The binder covers a mixed surface on the bacterial endoribonuclease YbeY: the exposed side of a β-sheet, a neighboring helix and several loops, with a cluster of histidines at one end. It is a 90-residue minibinder that makes most of its contacts through its first helix and its C-terminal end. All structures and binding outcomes here are computational estimates, and none has been measured.

Target sequence: MKAHIVDYVDFLSKQKQRKLINRIKLILKYLRLSSNKDLCITFIDDKGMRKLNSTYRGIKRTTDVLSFPQDGPDTQSLGDIIISIDTAKRHARFYKISLQREIMKLIIHGILHILGYDHKKKNDASKMKKKEKELVHLINLN

Starting binder: MTPEERAKSDVQRVFRELIRMVLAGEIDSVKPSGDDQLRVRKKGMSAEELARMIREIAPDQEVEPDPDGSVVIRFESKNVPSFIKQMERP

Predicted complex (target, then binder):
């Protein structure tokens, strides 16, 4: 299982990107995703996130994370997770947590969404929250 | 894999590549067009040049330049907008 980071906002040094990739690989291994499929994490700003939403939805808005799953047995990609660093900063301040913790929570959420954990229904949301807690504990975000 | 499952896989793969191209500034936009197409635009690029570029990431899809300067990618499914909508965070 491979993970790649594309950082359009110069958010992380290459060393920090490698450390983040190693944490993501631990998550993917724990979830038993032992394939040659790639996962791509992209960091953008609010301008980029609004452009993305405008491009495919015709709606100008920002959000903290979008995920684009890839289904099918013959794909070489698990999917893409796109994070607005600007929005993540605002949320980290609001929730009184570190930005690094917020970013990791968003990545975990994106991974679980790609895997089909549907948080739109109450029972599915409970399963997703339980799995999120397991993954946060696994990587010791404190 | 059923034809609809293959079509969904193709739409998702191509759409993700187009999104990466938007973020990289290589194209300006990608939008659903009707129920079986994606439409791509890039200011300052001819539709023929844009079509050649899109064919590299969508080699199995019908790719046609339009007179308005855009390029259309056609898929074998009428559910293209549905496959795209599931990516929105609630």
């Amino acid at each position: 299982m491979k993970a790649h980071i594309v950082d359009y906002v110069d958010f992380l040094s290459k060393q920090k990107q490698r450390k983040l990739i190693n944490r993501i690989k631990l998550i993917l291994k724990y979830l038993r995703l032992s394939s040659n499929k790639d996962l791509c994490i992209t960091f953008i700003d609010d301008k980029g996130m609004r452009k993305l939403n405008s491009t495919y939805r015709g709606i100008k808005r920002t959000t903290d994370v979008l995920s684009f799953p890839q289904d099918g047995p013959d794909t070489q990609s698990l999917g893409d997770i796109i994070i607005s660093i600007d929005t993540a900063k605002r949320h980290a301040r609001f929730y009184k947590i570190s930005l690094q913790r917020e970013i990791m929570k968003l990545i975990i959420h994106g991974i679980l969404h790609i895997l089909g954990y549907d948080h739109k229904k109450k029972n599915d949301a409970s399963k997703m929250k339980k799995k999120e807690k397991e993954l946060v504990h696994l990587i010791n975000l404190n | 894999m059923t034809p609809e499952e293959r079509a969904k896989s193709d739409v998702q793969r191509v759409f993700r590549e187009l999104i990466r191209m938007v973020l990289a500034g290589e194209i300006d936009s990608v939008k659903p067009s009707g129920d079986d197409q994606l439409r791509v635009r890039k200011k300052g690029m001819s539709a023929e040049e844009l079509a050649r570029m899109i064919r590299e990431i969508a080699p199995d899809q019908e790719v046609e330049p339009d007179p308005d300067g855009s390029v259309v990618i056609r898929f074998e499914s009428k559910n293209v907008p549905s496959f795209i909508k599931q990516m929105e965070r609630p």

At the outset, the binder's first helix runs from a polar target loop containing Gln70 and Asp71, past Asp80, to a hydrophobic patch around Leu52, Tyr56 and Phe68. Its tail reaches the target's Arg57 and His119. Every substitution below is in the binder.

## Trial 1

Arg13→Tyr/Arg20→Glu/Ala24→Lys is computed to be strongly unfavorable, leaving no reliable model of the complex. All three sites lie on the first helix. Arg13 had made a backbone hydrogen bond to the target's Gln70, Ala24 grazed Tyr8, and Arg20 formed a salt bridge with Asp80. Glutamate at 20 would turn that attraction into repulsion, a plausible but unisolated cause.

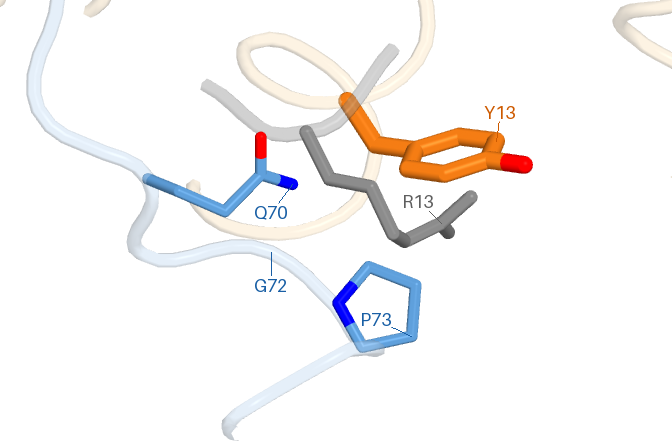
Arg13→Tyr near Gln70, Gly72 and Pro73, with the old side chain gray, the new one orange and target residues blue. In every panel, a dashed line is a polar contact in that particular model; the text counts only contacts that most of the models share.

## Trial 2

With Arg16→Glu/Ser29→Asp, predicted binding is much weaker, and the binder cannot be placed with confidence. Ser29, on the first strand, only brushed the target's Thr55. Arg16 hydrogen-bonded to the target's Gln70 and Ser77 and paired with Asp80, so reversing its charge is the likelier problem.

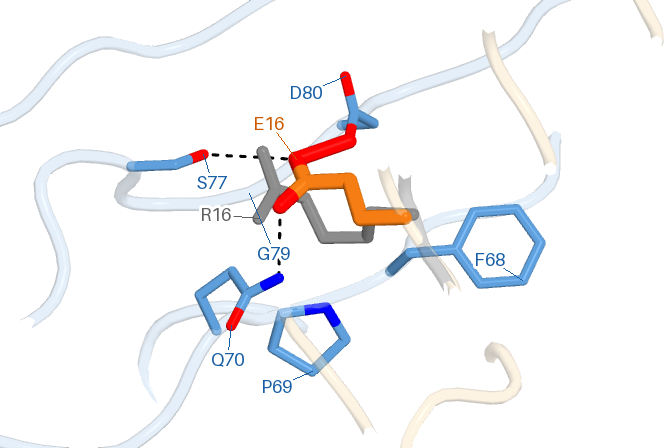
Arg16→Glu with the target's Gln70, Ser77 and Asp80.

## Trial 3

Ser9→Ala/Glu88→Ile/Pro90→Glu is predicted to bind far better. In the tail, Ile88 gives up a salt bridge to the target's Arg57 and instead nestles against Tyr56, Arg57 and Phe68. Glu90, replacing a proline that rested on His119, takes over the salt bridge and hydrogen-bonds to Thr63, although it lies near the like-charged Asp64. Its backbone bonds to His113 and His119, while that of binder Arg89 pairs with the target's Ser67.

On the helix, Ala9 sheds serine's side-chain hydrogen bonds but keeps a backbone bond to Gln70. The gain probably comes from the tail, which now covers aromatic surface while still satisfying Arg57. All three substitutions carry forward in the best design so far.

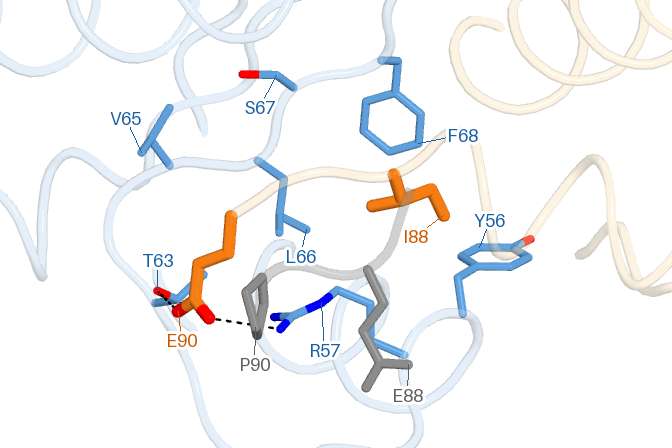
Pro90→Glu and Glu88→Ile with the target's Tyr56, Arg57, Thr63 and Phe68, the old binder laid onto the new pose.

## Trial 4

Leu23→Phe/Val30→Leu makes predicted binding much weaker and yields no dependable pose. Leu23 sat among the target's Tyr8, Ile44 and Ile82, where a rigid ring may not fit. Val30, on the first strand, bonded to Tyr56 through its backbone, and a larger side chain could disturb that too.

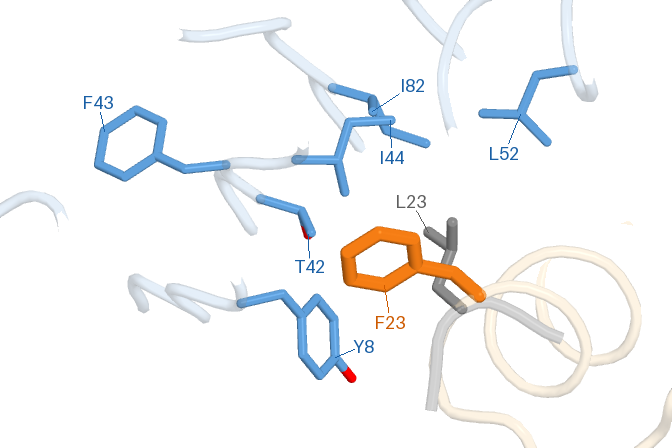
Leu23→Phe beside the target's Tyr8, Ile44, Leu52 and Ile82.

## Trial 5

Ile19→Val/Glu90→Gln is computed to be highly unfavorable. The shorter Val19 keeps the target's Tyr56 but trades Leu52 for Phe68. Gln90 still hydrogen-bonds to Arg57 and Thr63, yet being neutral it cannot form the salt bridge. Either the lost charge or the reduced bulk could be responsible.

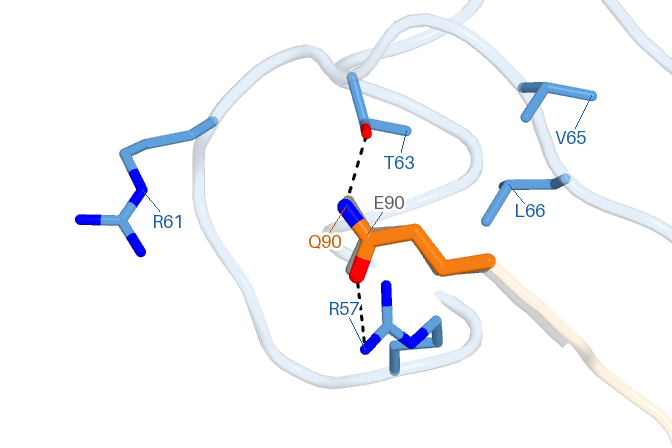
Glu90→Gln with the target's Arg57, Arg61 and Thr63.

## Trial 6

For Val22→Phe/Leu23→Ile, predicted binding is stronger. Val22 had no persistent contact in the best design so far, whereas phenylalanine reaches the target helix at Lys51 and Leu52. Ile23 keeps Tyr8 and Ile82 and exchanges Ile44 for Leu52. Together they seem to bury this hydrophobic patch more fully, and both join the best design so far.

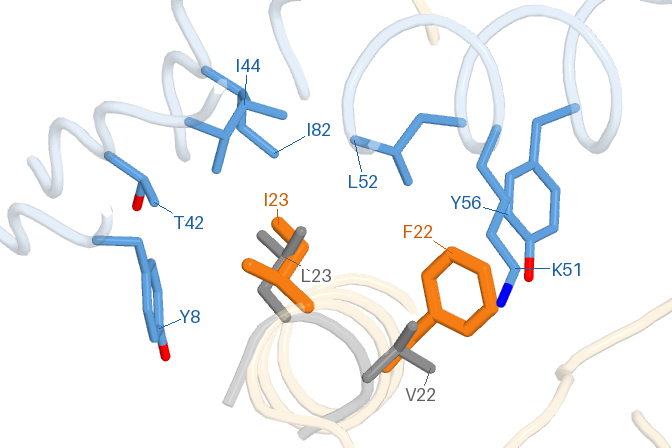
Leu23→Ile and Val22→Phe with the target's Tyr8, Lys51, Leu52 and Ile82.

## Trial 7

Ala9→Gly/Glu90→Ser is predicted to bind much worse, and its placement becomes uncertain. Glycine may loosen the helix where it bonds to the target's Gln70. Serine lacks the reach and charge of Glu90, which by now bridges both Arg57 and Arg61 on the target.

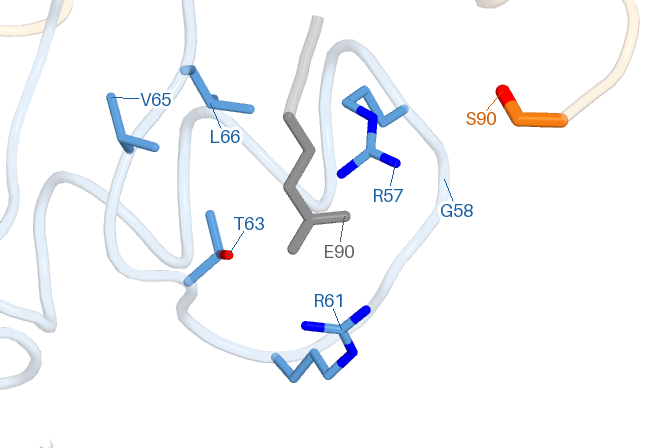
Glu90→Ser near the target's Arg57, Arg61 and Thr63.

## Trial 8

Predicted binding is far weaker with Asp10→Glu/Phe22→Ile/Pro32→Ala. Positions 10 and 32 make no lasting target contact before or after, and Ile22 still meets the target's Lys51 and Leu52. Farther along the helix, binder residues 9, 12 and 13 lose hydrogen bonds to Gln70 and Asp71. The helix may have shifted, though which substitution would move it is unclear.

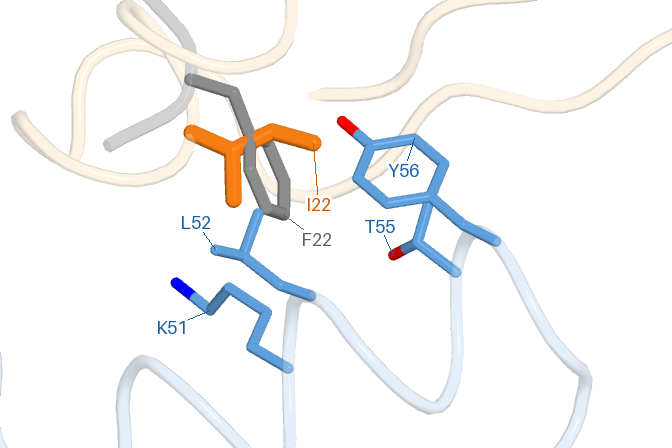
Phe22→Ile with the target's Lys51, Leu52 and Tyr56.

## Trial 9

Arg6→Lys/Ile88→Met is computed to be unfavorable. Lys6, on the first helix, loses a glancing contact with the target's Asp74, while Met88 touches the same Tyr56, Arg57 and Phe68 as isoleucine. The contacts explain little here, although flexible methionine may cost more to hold in place.

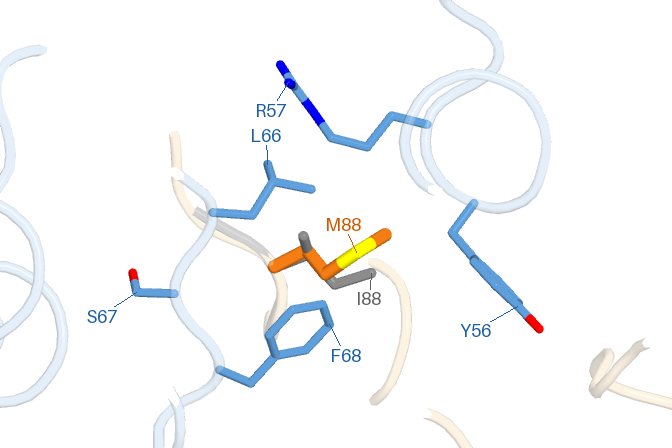
Ile88→Met with the target's Tyr56, Arg57 and Phe68.

## Trial 10

The Arg16→Pro/Arg89→Glu variant is predicted to bind far worse, with no trustworthy bound arrangement. Proline removes Arg16's polar network around the target's Asp80 and probably kinks the helix. Arg89 lay against the target's His113 and paired its backbone with Ser67, but any effect of its charge reversal cannot be separated out.

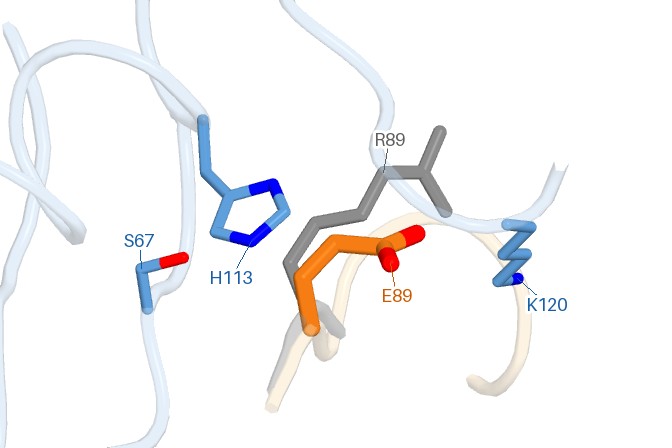
Arg89→Glu near the target's Ser67, His113 and Lys120.

## Trial 11

Arg20→Asn/Phe22→Thr gives much weaker predicted binding. Short, neutral Asn20 loses the salt bridge to the target's Asp80. Thr22 retains Lys51 and Leu52 and adds a hydrogen bond to Tyr56, but binder residues 9 and 13 let go of Gln70. The new polar contact apparently cannot offset the losses.

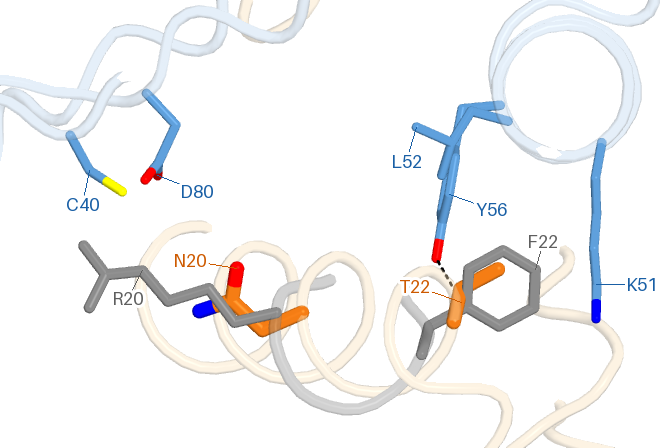
Phe22→Thr and Arg20→Asn with the target's Lys51, Leu52, Tyr56 and Asp80.

## Trial 12

Arg6→Ile/Phe22→Leu/Ser29→Glu is computed to be very unfavorable. Neither Ile6 nor Glu29 engages the target consistently, and Leu22 keeps phenylalanine's partners, Lys51 and Leu52. As with isoleucine at 22, bonds to the target's Gln70 and Asp71 disappear. The ring may help seat the whole helix, although the accompanying substitutions leave that uncertain.

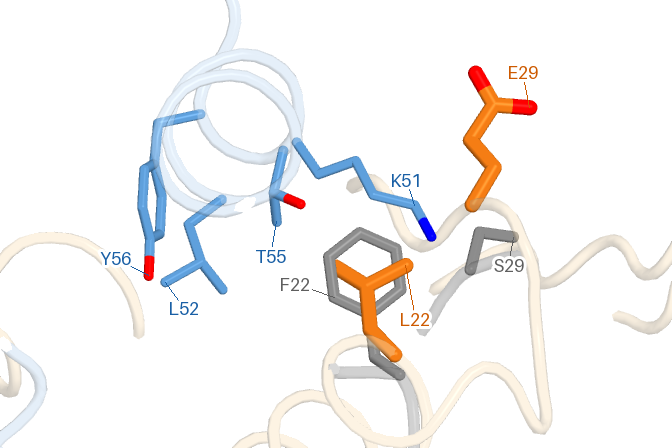
Phe22→Leu with the target's Lys51, Leu52 and Tyr56.

## Trial 13

With Ala9→Asn/Phe15→Met/Phe22→Tyr, the design is predicted to bind much worse. Asn9 keeps the backbone bond to the target's Gln70, and Tyr22 adds Tyr56 to its neighbors. Met15, in mid-helix, holds Tyr56 but loses Phe68, and binder Gln12 loses its hydrogen bonds to Asp71. A ring at 22 is evidently not enough in this combination, and the missing ring at 15 may contribute.

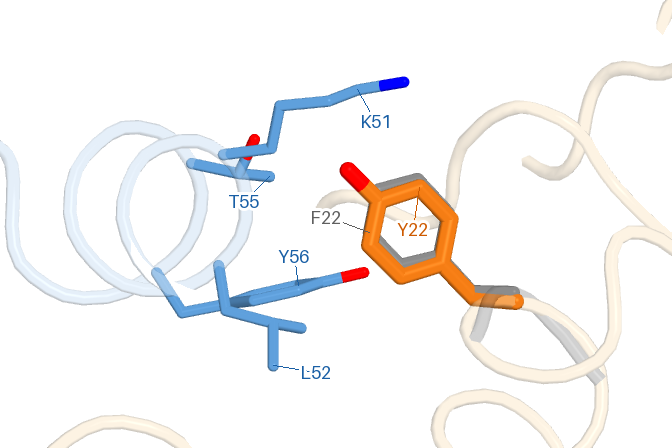
Phe22→Tyr with the target's Lys51, Leu52 and Tyr56.

## Trial 14

Predicted binding becomes far weaker with Arg13→Trp/Arg20→Met, and no convincing complex emerges. Methionine resembles arginine in length but offers no charge to the target's Asp80. Bulky Trp13 might also disturb the backbone bond to Gln70.

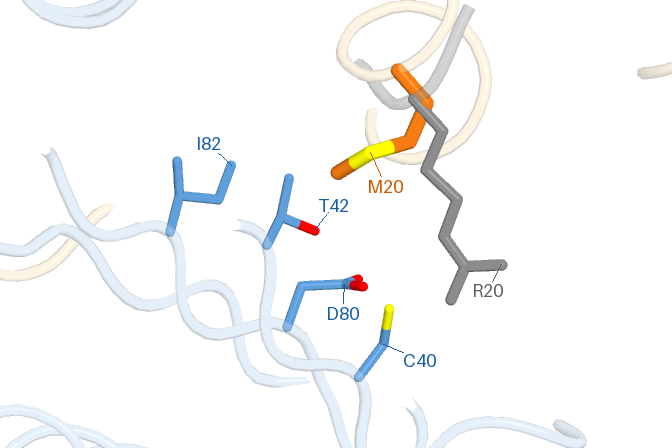
Arg20→Met near the target's Cys40, Thr42, Asp80 and Ile82.

## Trial 15

Phe15→Asp/Arg89→Leu is computed to be strongly unfavorable, and the binding mode is unresolved. Aspartate would put a charge where Phe15 met the target's Tyr56 and Phe68, probably at a steep cost in desolvation. Leu89 may also alter how the tail lies against Ser67 and His113.

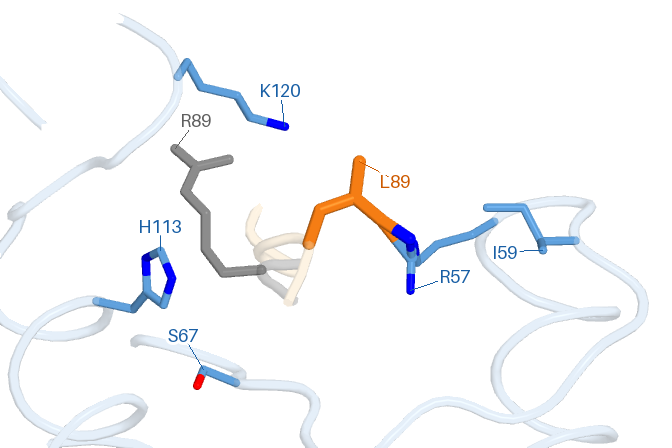
Arg89→Leu near the target's Arg57, Ser67 and His113.

## Trial 16

For Met1→Asp/Arg16→Leu, predicted binding is much weaker. Leu16 lies against the target's Gly79 and Asp80 but supplies neither the salt bridge nor the hydrogen bonds to Gln70 and Ser77, suggesting that bulk alone is insufficient. At the N-terminus, Asp1 only skims Pro73, which methionine covered, and binder Lys8 loses its salt bridge to Asp71.

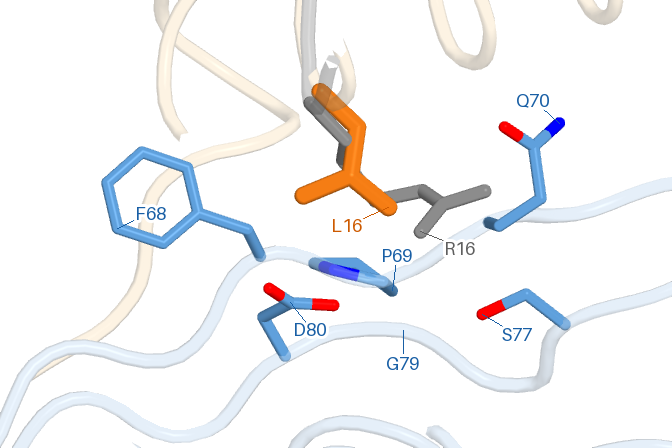
Arg16→Leu with the target's Gln70, Ser77, Gly79 and Asp80.

## Trial 17

Phe15→Val/Glu90→Ala is predicted to bind far worse. Val15 touches the target's Tyr56 but no longer reaches Phe68. Ala90 preserves the backbone bonds to His109, His113 and His119 while losing the side-chain links to Arg57, Arg61 and Thr63. Both truncations plausibly contribute.

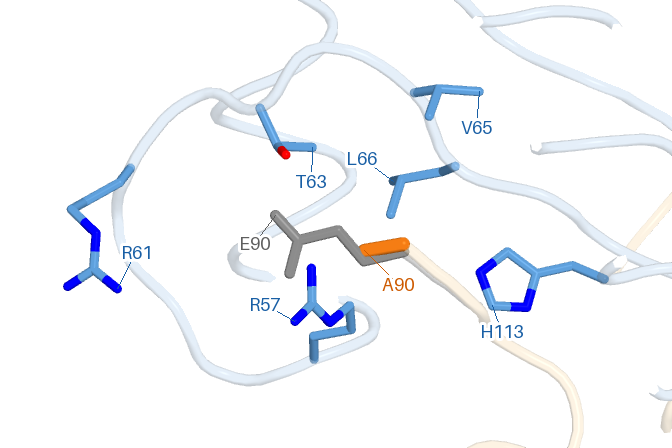
Glu90→Ala with the target's Arg57, Arg61, Thr63 and His113.

## What this surface asks of a binder

The best design overall comes from trial 6 and is predicted to bind far better than the start. It carries Ser9→Ala/Val22→Phe/Leu23→Ile/Glu88→Ile/Pro90→Glu.

Final binder: MTPEERAKADVQRVFRELIRMFIAGEIDSVKPSGDDQLRVRKKGMSAEELARMIREIAPDQEVEPDPDGSVVIRFESKNVPSFIKQMIRE

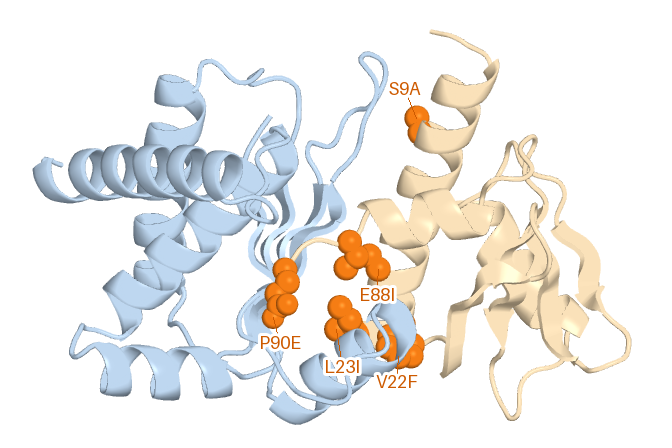
The final complex, with the target pale blue, the binder pale orange and side chains that differ from the start as orange spheres.

Because substitutions always came in groups, preferences at single positions are inferences. The predictions favor a hydrophobic center, with binder Phe15, Ile19, Met87 and Ile88 around the target's Tyr56 and Phe68. Phe22 and Ile23 extend it over Leu52, with a ring preferred at 22 and a branched aliphatic side chain at 23.

Around that center, the predictions favor complementary charges: arginines at binder positions 16 and 20 for the target's Asp80, and glutamate at 90 for Arg57 and Arg61. They also favor keeping the first helix hydrogen-bonded to the target's Gln70 and Asp71, and the tail's backbone against Ser67 and the histidines.

The changes to avoid, on this computed evidence, are neutralizing or reversing those charges, shrinking or charging the hydrophobic side chains, and putting glycine or proline into the first helix.